A phenylalanine on one helix of the target, S-phase kinase-associated protein 1-like from the pseudoobscura subgroup, offers its ring to a cluster of nonpolar side chains on a 64-residue helical minibinder. Nothing here has been assayed: the structures and all effects on binding are a model's predictions.

Target sequence: MQGIALESSDGEVFVVDVKVVNFSKVLRTMLQSSWLVDDGKPVVLSNITGAILRMVLDWIKYHQDDPQDTEAAEKSSELQEWDANFVNVDQDTLFKLIMAAYFLKIKGLVDVTCKAVANSIKGKTTAELREMFNLNEKNASA

Starting binder sequence: NDFKIEAVLVLIRKVIKYLPKDDKNLKEKIMDFAEVLIDFFDIDEEEAEKLISEVKEEIKKRLN

Folding the sequences together gives this model.
């Protein structure tokens, strides 16, 4: 089992199974460039913190043995139990996770995180939504 | 470069698809959400204006 080293924007290094490139064309491309240089340095993800990268890698590890494409499994905003718990995080973390998933082109994770956002908005009034997003605080301050 | 704007637009398009079409407050909710993303990702005023314009177009497409 071949490992690759990834470095987060805040310098945390993760050694992961090379199979993670199967989920990310971006990681595959970056790794191919790194192998050509072969300087022993980790692949640097300058736009993803260690906390977020850990979540991304955990998601991949859980889904790596999935028999099917997660997009094809669901057209509605419904999430399986594990994914629902996975995205049950604070708003700031969820937004950072979406950005990381999109940057890495991990389609299943993008879909899961977007469903989580849509579910948090669904059924709320505009006043409730603005309170949840702290827009009322900015309005009062500015 | 334009990466933040592209990612935010993809996110908004997907959220628009997942929200009920018959929500009378759909436009308002999406515009509020876009404002939150602009603030969270520190999108500058010029790019924010472009983003808002594109978000309005996406909402029109959804409602028509």
């Amino acid at each position: 089992m071949q490992g690759i080293a990834l470095e987060s924007s805040d310098g945390e290094v993760f050694v992961v199974d090379v199979k993670v490139v199967n989920f990310s064309k971006v990681l595959r491309t970056m790794l191919q460039s790194s192998w050509l240089v072969d300087d022993g340095k980790p692949v640097v993800l300058s736009n993803i913190t260690g906390a977020i990268l850990r979540m991304v890698l955990d998601w991949i590890k859980y889904h790596q043995d999935d028999p099917q494409d997660t997009e094809a499994a669901e057209k509605s905003s419904e999430l399986q139990e594990w994914d629902a718990n996975f995205v049950n995080v604070d708003q700031d973390t969820l937004f950072k996770l979406i950005m990381a998933a999109y940057f890495l082109k991990i389609k299943g994770l993008v879909d899961v995180t977007c469903k989580a956002v849509a579910n948090s908005i669904k059924g709320k009034t505009t006043a409730e939504l603005r309170e949840m997003f702290n827009l009322n605080e900015k309005n009062a301050s500015a | 470069n334009d990466f933040k704007i592209e990612a935010v637009l993809v996110l908004i398009r997907k959220v628009i698809k997942y929200l009920p079409k018959d929500d009378k407050n759909l436009k308002e909710k999406i515009m509020d959400f876009a404002e939150v993303l602009i603030d969270f990702f520190d999108i500058d005023e010029e790019e924010a204006e472009k983003l808002i314009s594109e978000v309005k177009e996406e909402i029109k497409k959804r409602l028509n």

That phenylalanine, Phe95, meets Phe33, Val36, Leu37, Phe40 and Phe41 of binder helix 2. Earlier in the same helix, Lys29 and Asp32 reach the target's Lys124 backbone and Arg130. Binder helix 1 lays Phe3, Ala7, Val10, Leu11 and Val15 along a largely nonpolar target surface that includes Met99, Tyr102, Cys114 and Ala118, while its Lys14 pairs with target Asp111. Every mutation is in the binder, and each variant is compared with the parent sequence, meaning the best design up to that point.

Relative to the parent sequence, p.Asp39Glu is predicted to bind about the same. Asp39, on helix 2, forms a salt bridge with target Lys138. The longer glutamate still rests against that lysine but loses the charge pairing, which suggests that the bridge adds little in this setting. The starting design remains the parent.

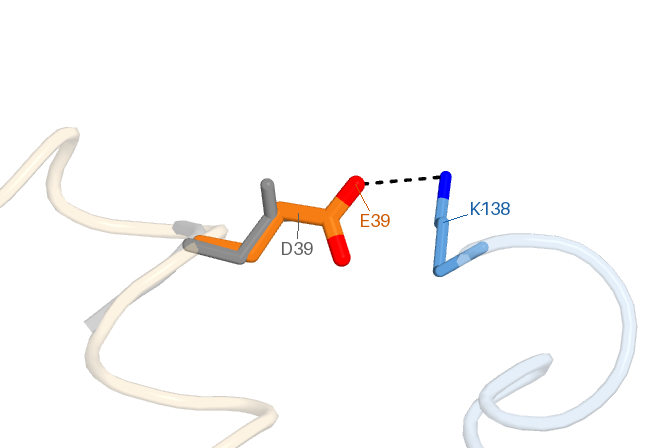
Close-up of p.Asp39Glu, with the old side chain in gray, the new one in orange and target Lys138 in blue. Here and below, any dashes link polar atoms that lie close in one sampled model; only those that persist from model to model count as bonds in the text.

The mutation p.Tyr18Glu is expected to leave affinity for the target roughly intact. Tyr18, on helix 1, lies against target Lys115 and Ala118, whereas glutamate keeps Ala118 and forms a salt bridge with Lys122. Elsewhere, binder Glu6 gains a hydrogen bond to target Tyr102, and binder Lys14 loses its bridge to Asp111. Gains and losses may cancel, and tyrosine is retained.

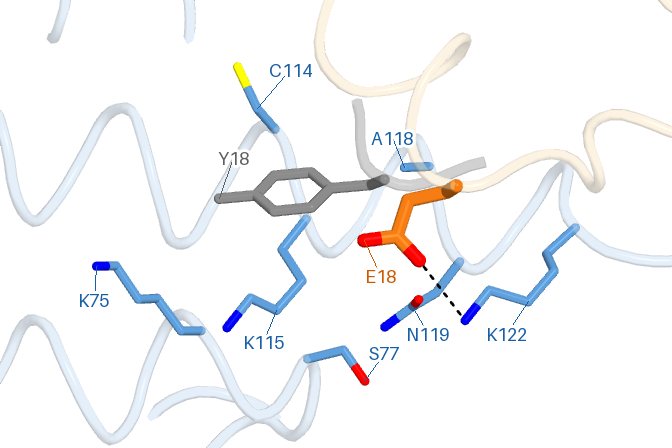
The p.Tyr18Glu site, with target residues including Lys115, Ala118 and Lys122.

In the p.Phe40Tyr variant, the binder's modelled hold on the target is stronger. Phe40, on helix 2, contacts target Asp92, Phe95 and Lys96. Tyrosine gives up Lys96 but keeps its ring against the others and adds a hydrogen bond to Asp92. The hydroxyl probably suits this boundary between nonpolar and charged surface. The mutation is carried forward.

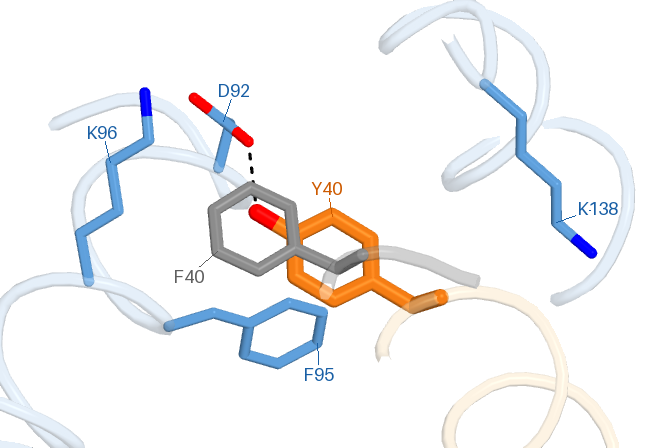
The p.Phe40Tyr site beside target Asp92, Phe95, Lys96 and Lys138.

Next under evaluation is p.Lys17Leu, and the resulting design is predicted to bind about as tightly as the parent sequence. Lys17, on helix 1, only grazes target Glu74, and leucine finds no lasting partner. So marginal a contact appears dispensable, and the parent is unchanged.

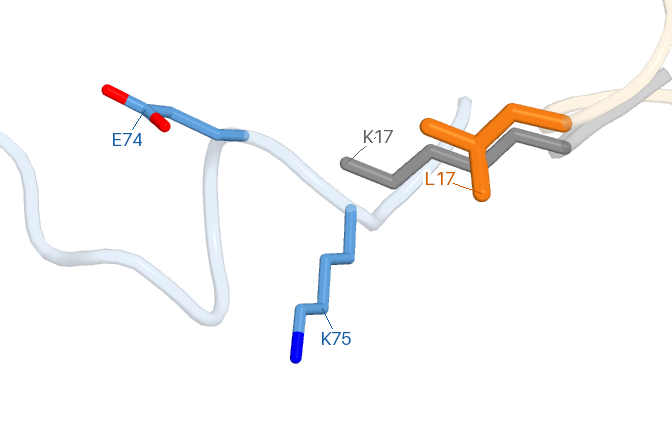
The p.Lys17Leu site with target Glu74 and Lys75.

For p.Leu19Val, the computed effect on binding is favorable. In the loop after helix 1, Leu19 touches target Ile121 and Lys122, while the shorter, branched valine sits against Ala118. Other binder residues also find partners: Lys14 reaches target Val110, Asp23 hydrogen-bonds to the Gly123 backbone, and Asn25 meets Thr126. The benefit may therefore come from better seating of the whole loop. Val19 joins Tyr40 in the parent sequence.

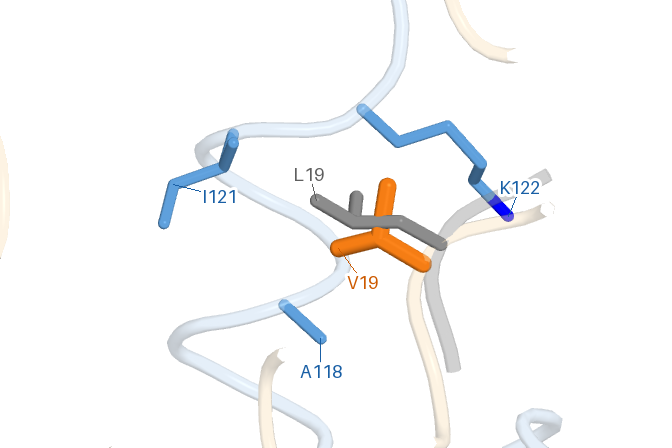
The p.Leu19Val site near target Ala118, Ile121 and Lys122.

By the model's reckoning, p.Asp39Glu on this updated parent gives a far weaker binder. Glutamate trades the salt bridge with target Lys138 for one with Arg130. Well away from the mutation, binder Val15, Val19 and Pro20 lose their respective contacts with target Val117, Ala118 and Lys122, although some new contacts form. Since the same exchange was neutral earlier, a shift in how this design docks is a likelier cause than glutamate itself. The variant is dropped.

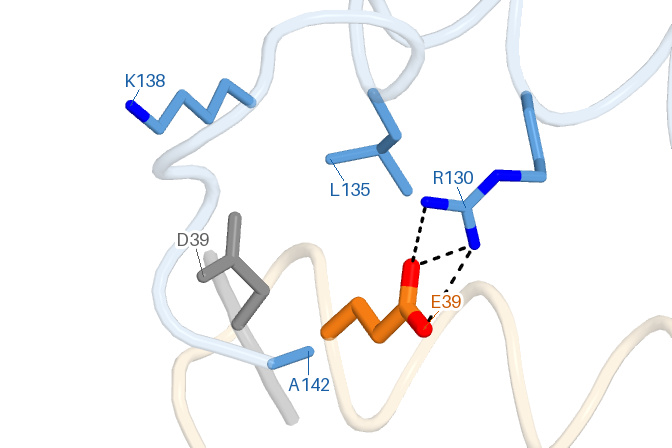
The p.Asp39Glu site with target Arg130, Leu135, Lys138 and Ala142.

Compared with the parent sequence, p.Lys14Leu is predicted to bind far worse. Lys14, on helix 1, runs past target Val110 and Cys114 and ends in a salt bridge with Asp111. Leucine preserves only the Cys114 contact. It can mimic part of the lysine's hydrocarbon stem, but the missing reach and charge probably account for the loss. Lysine stays.

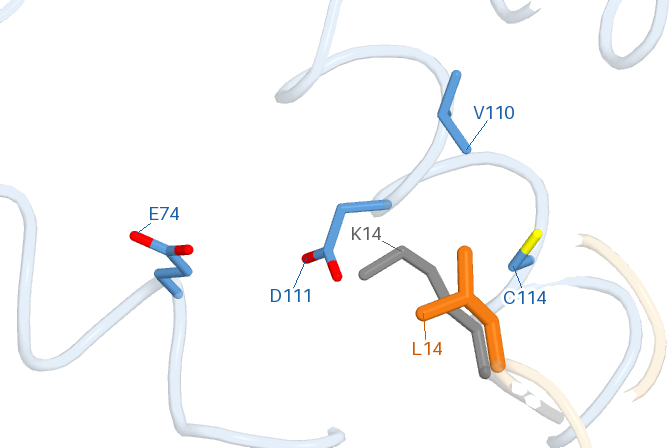
The p.Lys14Leu site with target Glu74, Val110, Asp111 and Cys114.

Introducing p.Asp32Gly is expected to lower affinity sharply. Asp32, on helix 2, pairs with target Arg130 and touches Leu135; glycine does neither. The binder's loop also loses its contacts with target Ala118 and Gly123. Removal of the salt bridge is a plausible cause, perhaps compounded by glycine's tendency to loosen helices. The mutation is not kept.

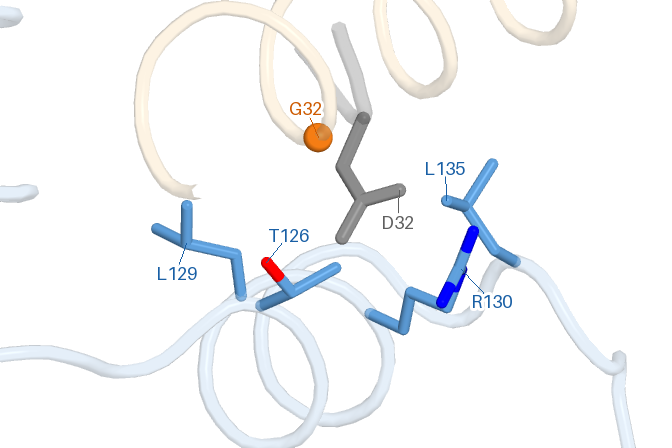
The p.Asp32Gly site facing target Thr126, Leu129, Arg130 and Leu135.

With p.Asp23Gly, the binder's predicted grip on the target is weaker. Asp23 lies in the loop between helices 1 and 2 and hydrogen-bonds to the backbone of target Gly123. Glycine makes no stable contact, and among other rearrangements binder Val19 leaves target Ala118. The aspartate seems to help fasten one loop to the other, and it is retained.

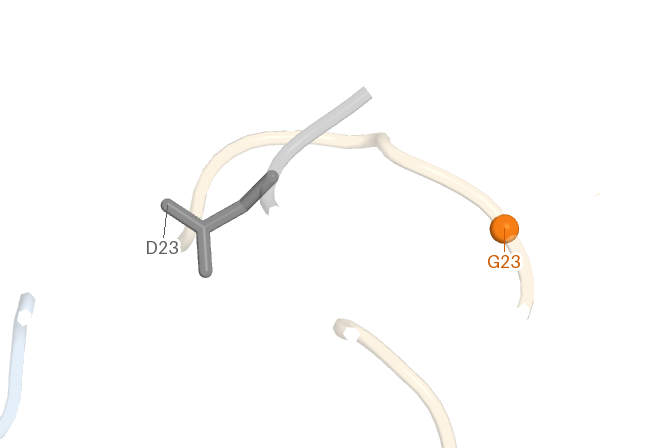
The p.Asp23Gly site, with the old binder laid onto the new pose and no target residue near enough to draw.

When p.Glu35Gln is evaluated, the result is a far looser binder than the parent sequence in the model. Glu35, on helix 2, only brushes target Leu135, and glutamine has no consistent contact. Packing shifts along helix 1 and the loop, but the local contacts do not explain so large a loss. Longer-range attraction to target Arg130 is one possible role for the negative charge. The parent keeps Glu35.

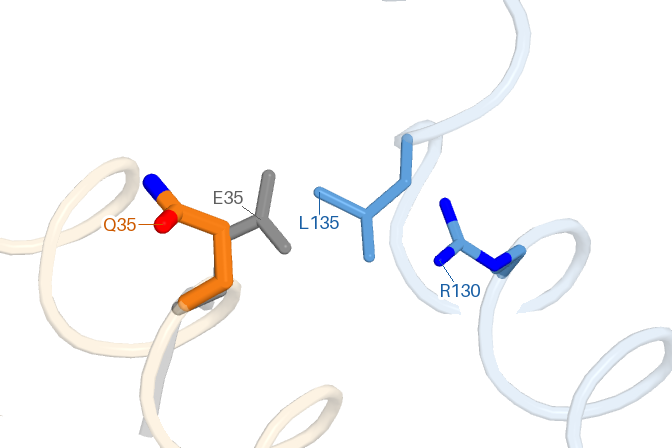
The p.Glu35Gln site with target Arg130 and Leu135.

The predicted effect of p.Phe33Leu on binding is favorable. Phe33, on helix 2, sits among target Phe95, Val117, Ile121 and Phe133. Leucine keeps all but Phe95, while binder Tyr18 gains target Ala118 and binder Val19 gains Lys122. A smaller hydrophobic side chain may fit this patch more comfortably and let neighboring segments settle. The parent sequence now carries Val19, Leu33 and Tyr40.

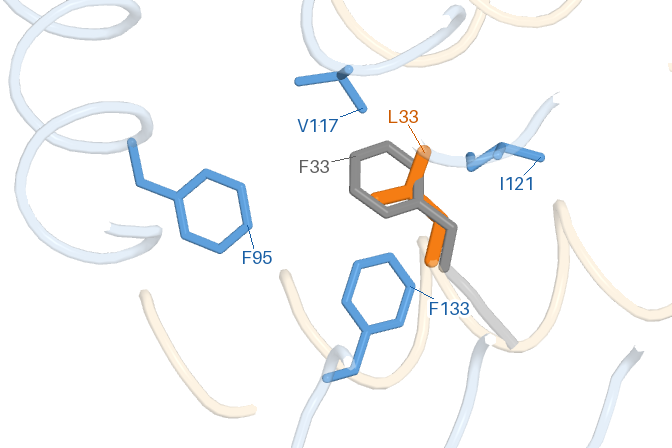
The p.Phe33Leu site among target Phe95, Val117, Ile121 and Phe133.

As the model judges it, the p.Ile59Val variant is about as good a binder as the parent sequence. Position 59 is on helix 3, and neither side chain engages the target. Trimming a carbon there apparently goes unfelt at the interface, and the change is not adopted.

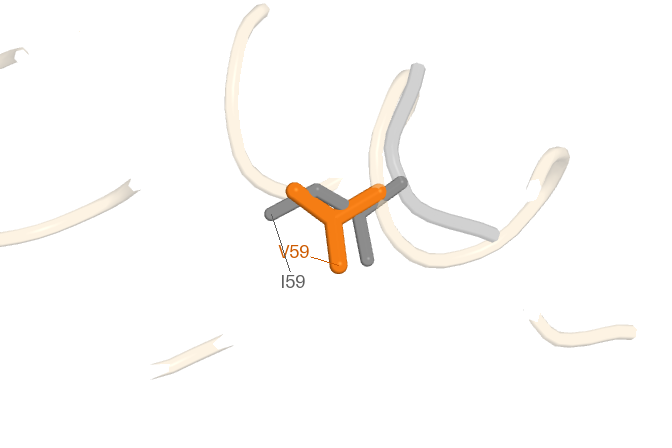
The p.Ile59Val site, with no target residue close enough to show.

Against the parent sequence, p.Lys29Thr is computed to bind much worse. Lys29 extends from helix 2 along target Ile121 and Leu129 and hydrogen-bonds to the backbone of Ile121 and Lys124. Threonine retains only packing with Ile121, and binder Val19 and Asp23 lose their target contacts as well. A long side chain tipped with an amine seems well suited to the backbone carbonyls exposed where a target helix ends, which threonine is probably too short to bond with. Lys29 is kept.

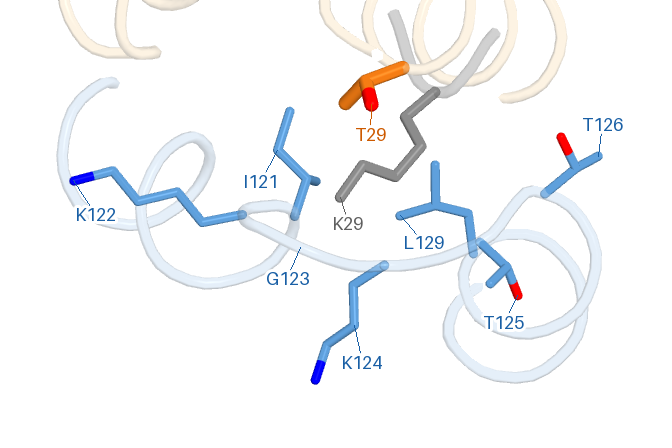
The p.Lys29Thr site beside target Ile121 through Thr126 and Leu129.

In the current parent, p.Tyr18Glu is expected to lower affinity. Tyr18 now spreads over target Ser77, Cys114, Lys115 and Ala118, and glutamate holds only Ala118. The loop contacts of binder Val19 and Asp23 also lapse. The contrast with the earlier neutral result may arise because the ring now has more packing to lose and no salt bridge to target Lys122 forms in compensation. The variant is set aside.

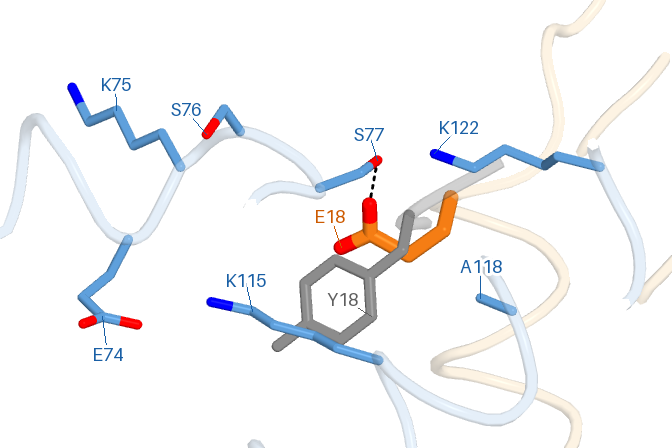
The p.Tyr18Glu site, with target residues including Ser77, Lys115, Ala118 and Lys122.

In the p.Tyr18Phe variant, the modelled hold on the target is essentially unchanged. Phenylalanine reproduces the tyrosine's contacts and also touches target Ser76. Together with the preceding variant, this suggests that the ring does the useful work here and the hydroxyl is optional. Tyr18 remains in the parent.

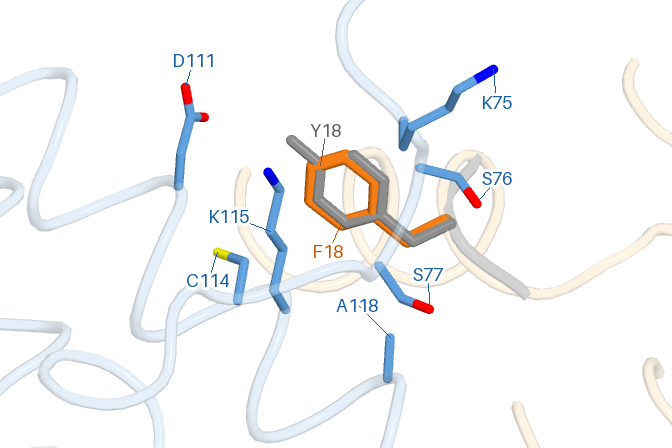
The p.Tyr18Phe site, with target residues including Ser76, Ser77, Cys114, Lys115 and Ala118.

The mutation p.Lys14Leu is evaluated again, now alongside Leu33, and yields a design predicted to bind more loosely than the parent sequence. Leucine once more keeps target Cys114 while losing Val110 and the Asp111 salt bridge, and binder Tyr18 slips off Cys114 and Ala118. A loss in both backgrounds strengthens the case for a positive charge here, and lysine is retained.

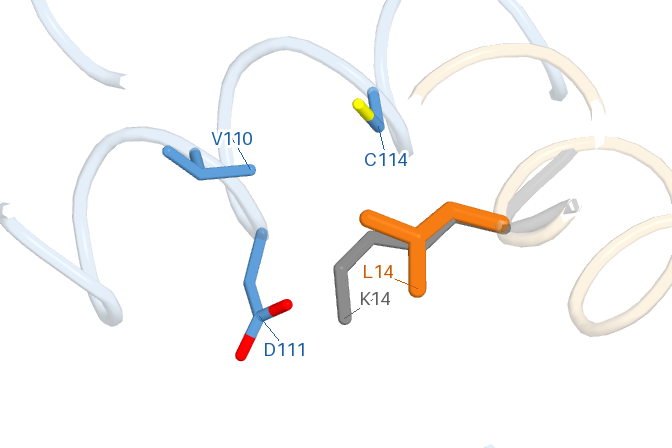
The p.Lys14Leu site facing target Val110, Asp111 and Cys114.

For p.Leu9Ile, the calculated effect on binding is close to null. Although position 9 belongs to helix 1, neither isomer makes sustained contact with the target. Binder Val19 loses touch with target Lys122 at no evident cost. The parent sequence stands.

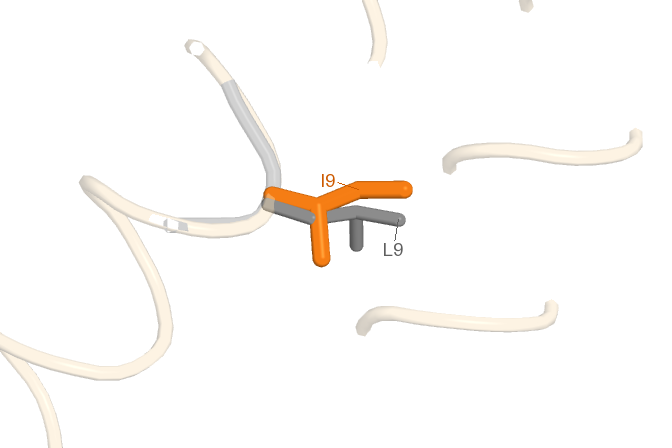
The p.Leu9Ile site, with no target residue within drawing range.

By the model's estimate, p.Asp39Glu in the Leu33 background binds about as well as the parent sequence. Here Asp39 no longer has a regular target partner, and glutamate merely skims Leu135. This supports the reading that position 39 is peripheral and that its earlier large loss depends on that particular background. Aspartate stays.

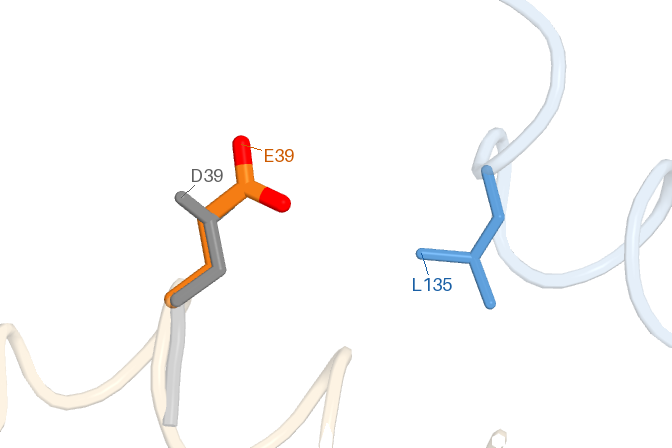
The p.Asp39Glu site near target Leu135.

Relative to the parent sequence, p.Leu26Ser is predicted to bind far worse. Neither residue at this helix 2 position has a persistent target contact. Binder Tyr18 even gains hydrogen bonds to target Asp111 and the Glu74 backbone, so the interface contacts do not account for the result. Leucine may support the binder's own fold near the loop in a way that small, polar serine cannot. The mutation is discarded.

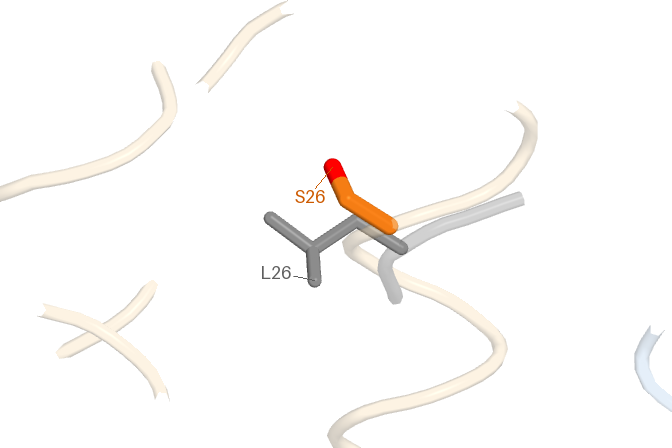
The p.Leu26Ser site, with no target residue near enough to appear.

The best design overall combines p.Leu19Val, p.Phe33Leu and p.Phe40Tyr. It is predicted to bind far better than the starting design, and its interface is modelled with confidence.

Final binder sequence: NDFKIEAVLVLIRKVIKYVPKDDKNLKEKIMDLAEVLIDYFDIDEEEAEKLISEVKEEIKKRLN

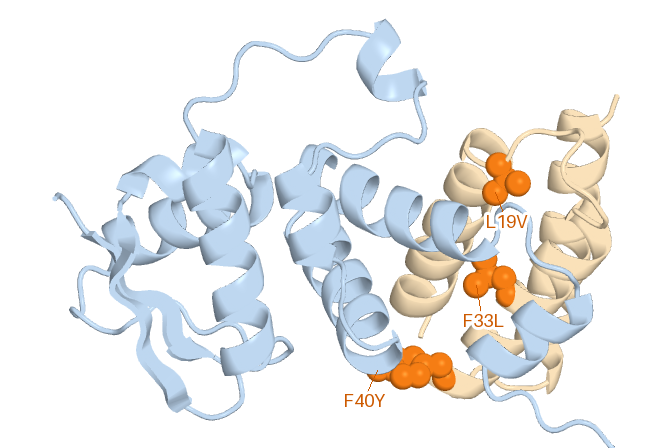
The whole final complex, with the target in pale blue, the binder in pale orange and the side chains that differ from the start as orange spheres.

For this target, the predictions favor two helices that cover its nonpolar surface with well-fitted side chains. Leucine is preferred to phenylalanine at binder position 33, against target Val117, Ile121 and Phe133, and valine to leucine at position 19, beside Ala118. Position 40 benefits from tyrosine, which can both lie on target Phe95 and hydrogen-bond to Asp92, whereas either tyrosine or phenylalanine serves at position 18. Binder Phe3, Ala7, Val10, Leu11, Val15, Val36, Leu37 and Phe41 supply further hydrophobic packing, though no variant tests them.

Around that packing, the predictions favor specific polar partners on the binder: Lys14 for target Asp111, Asp32 for target Arg130, Lys29 for the backbone of target Ile121 and Lys124, and Asp23 for the backbone of target Gly123. They disfavor replacing these with shorter, uncharged residues, or exchanging a well-packed ring at position 18 for glutamate. They also favor keeping binder Leu26 and Glu35, despite little or no direct contact, and show no gain from the mutations tried at positions 9, 17, 39 and 59.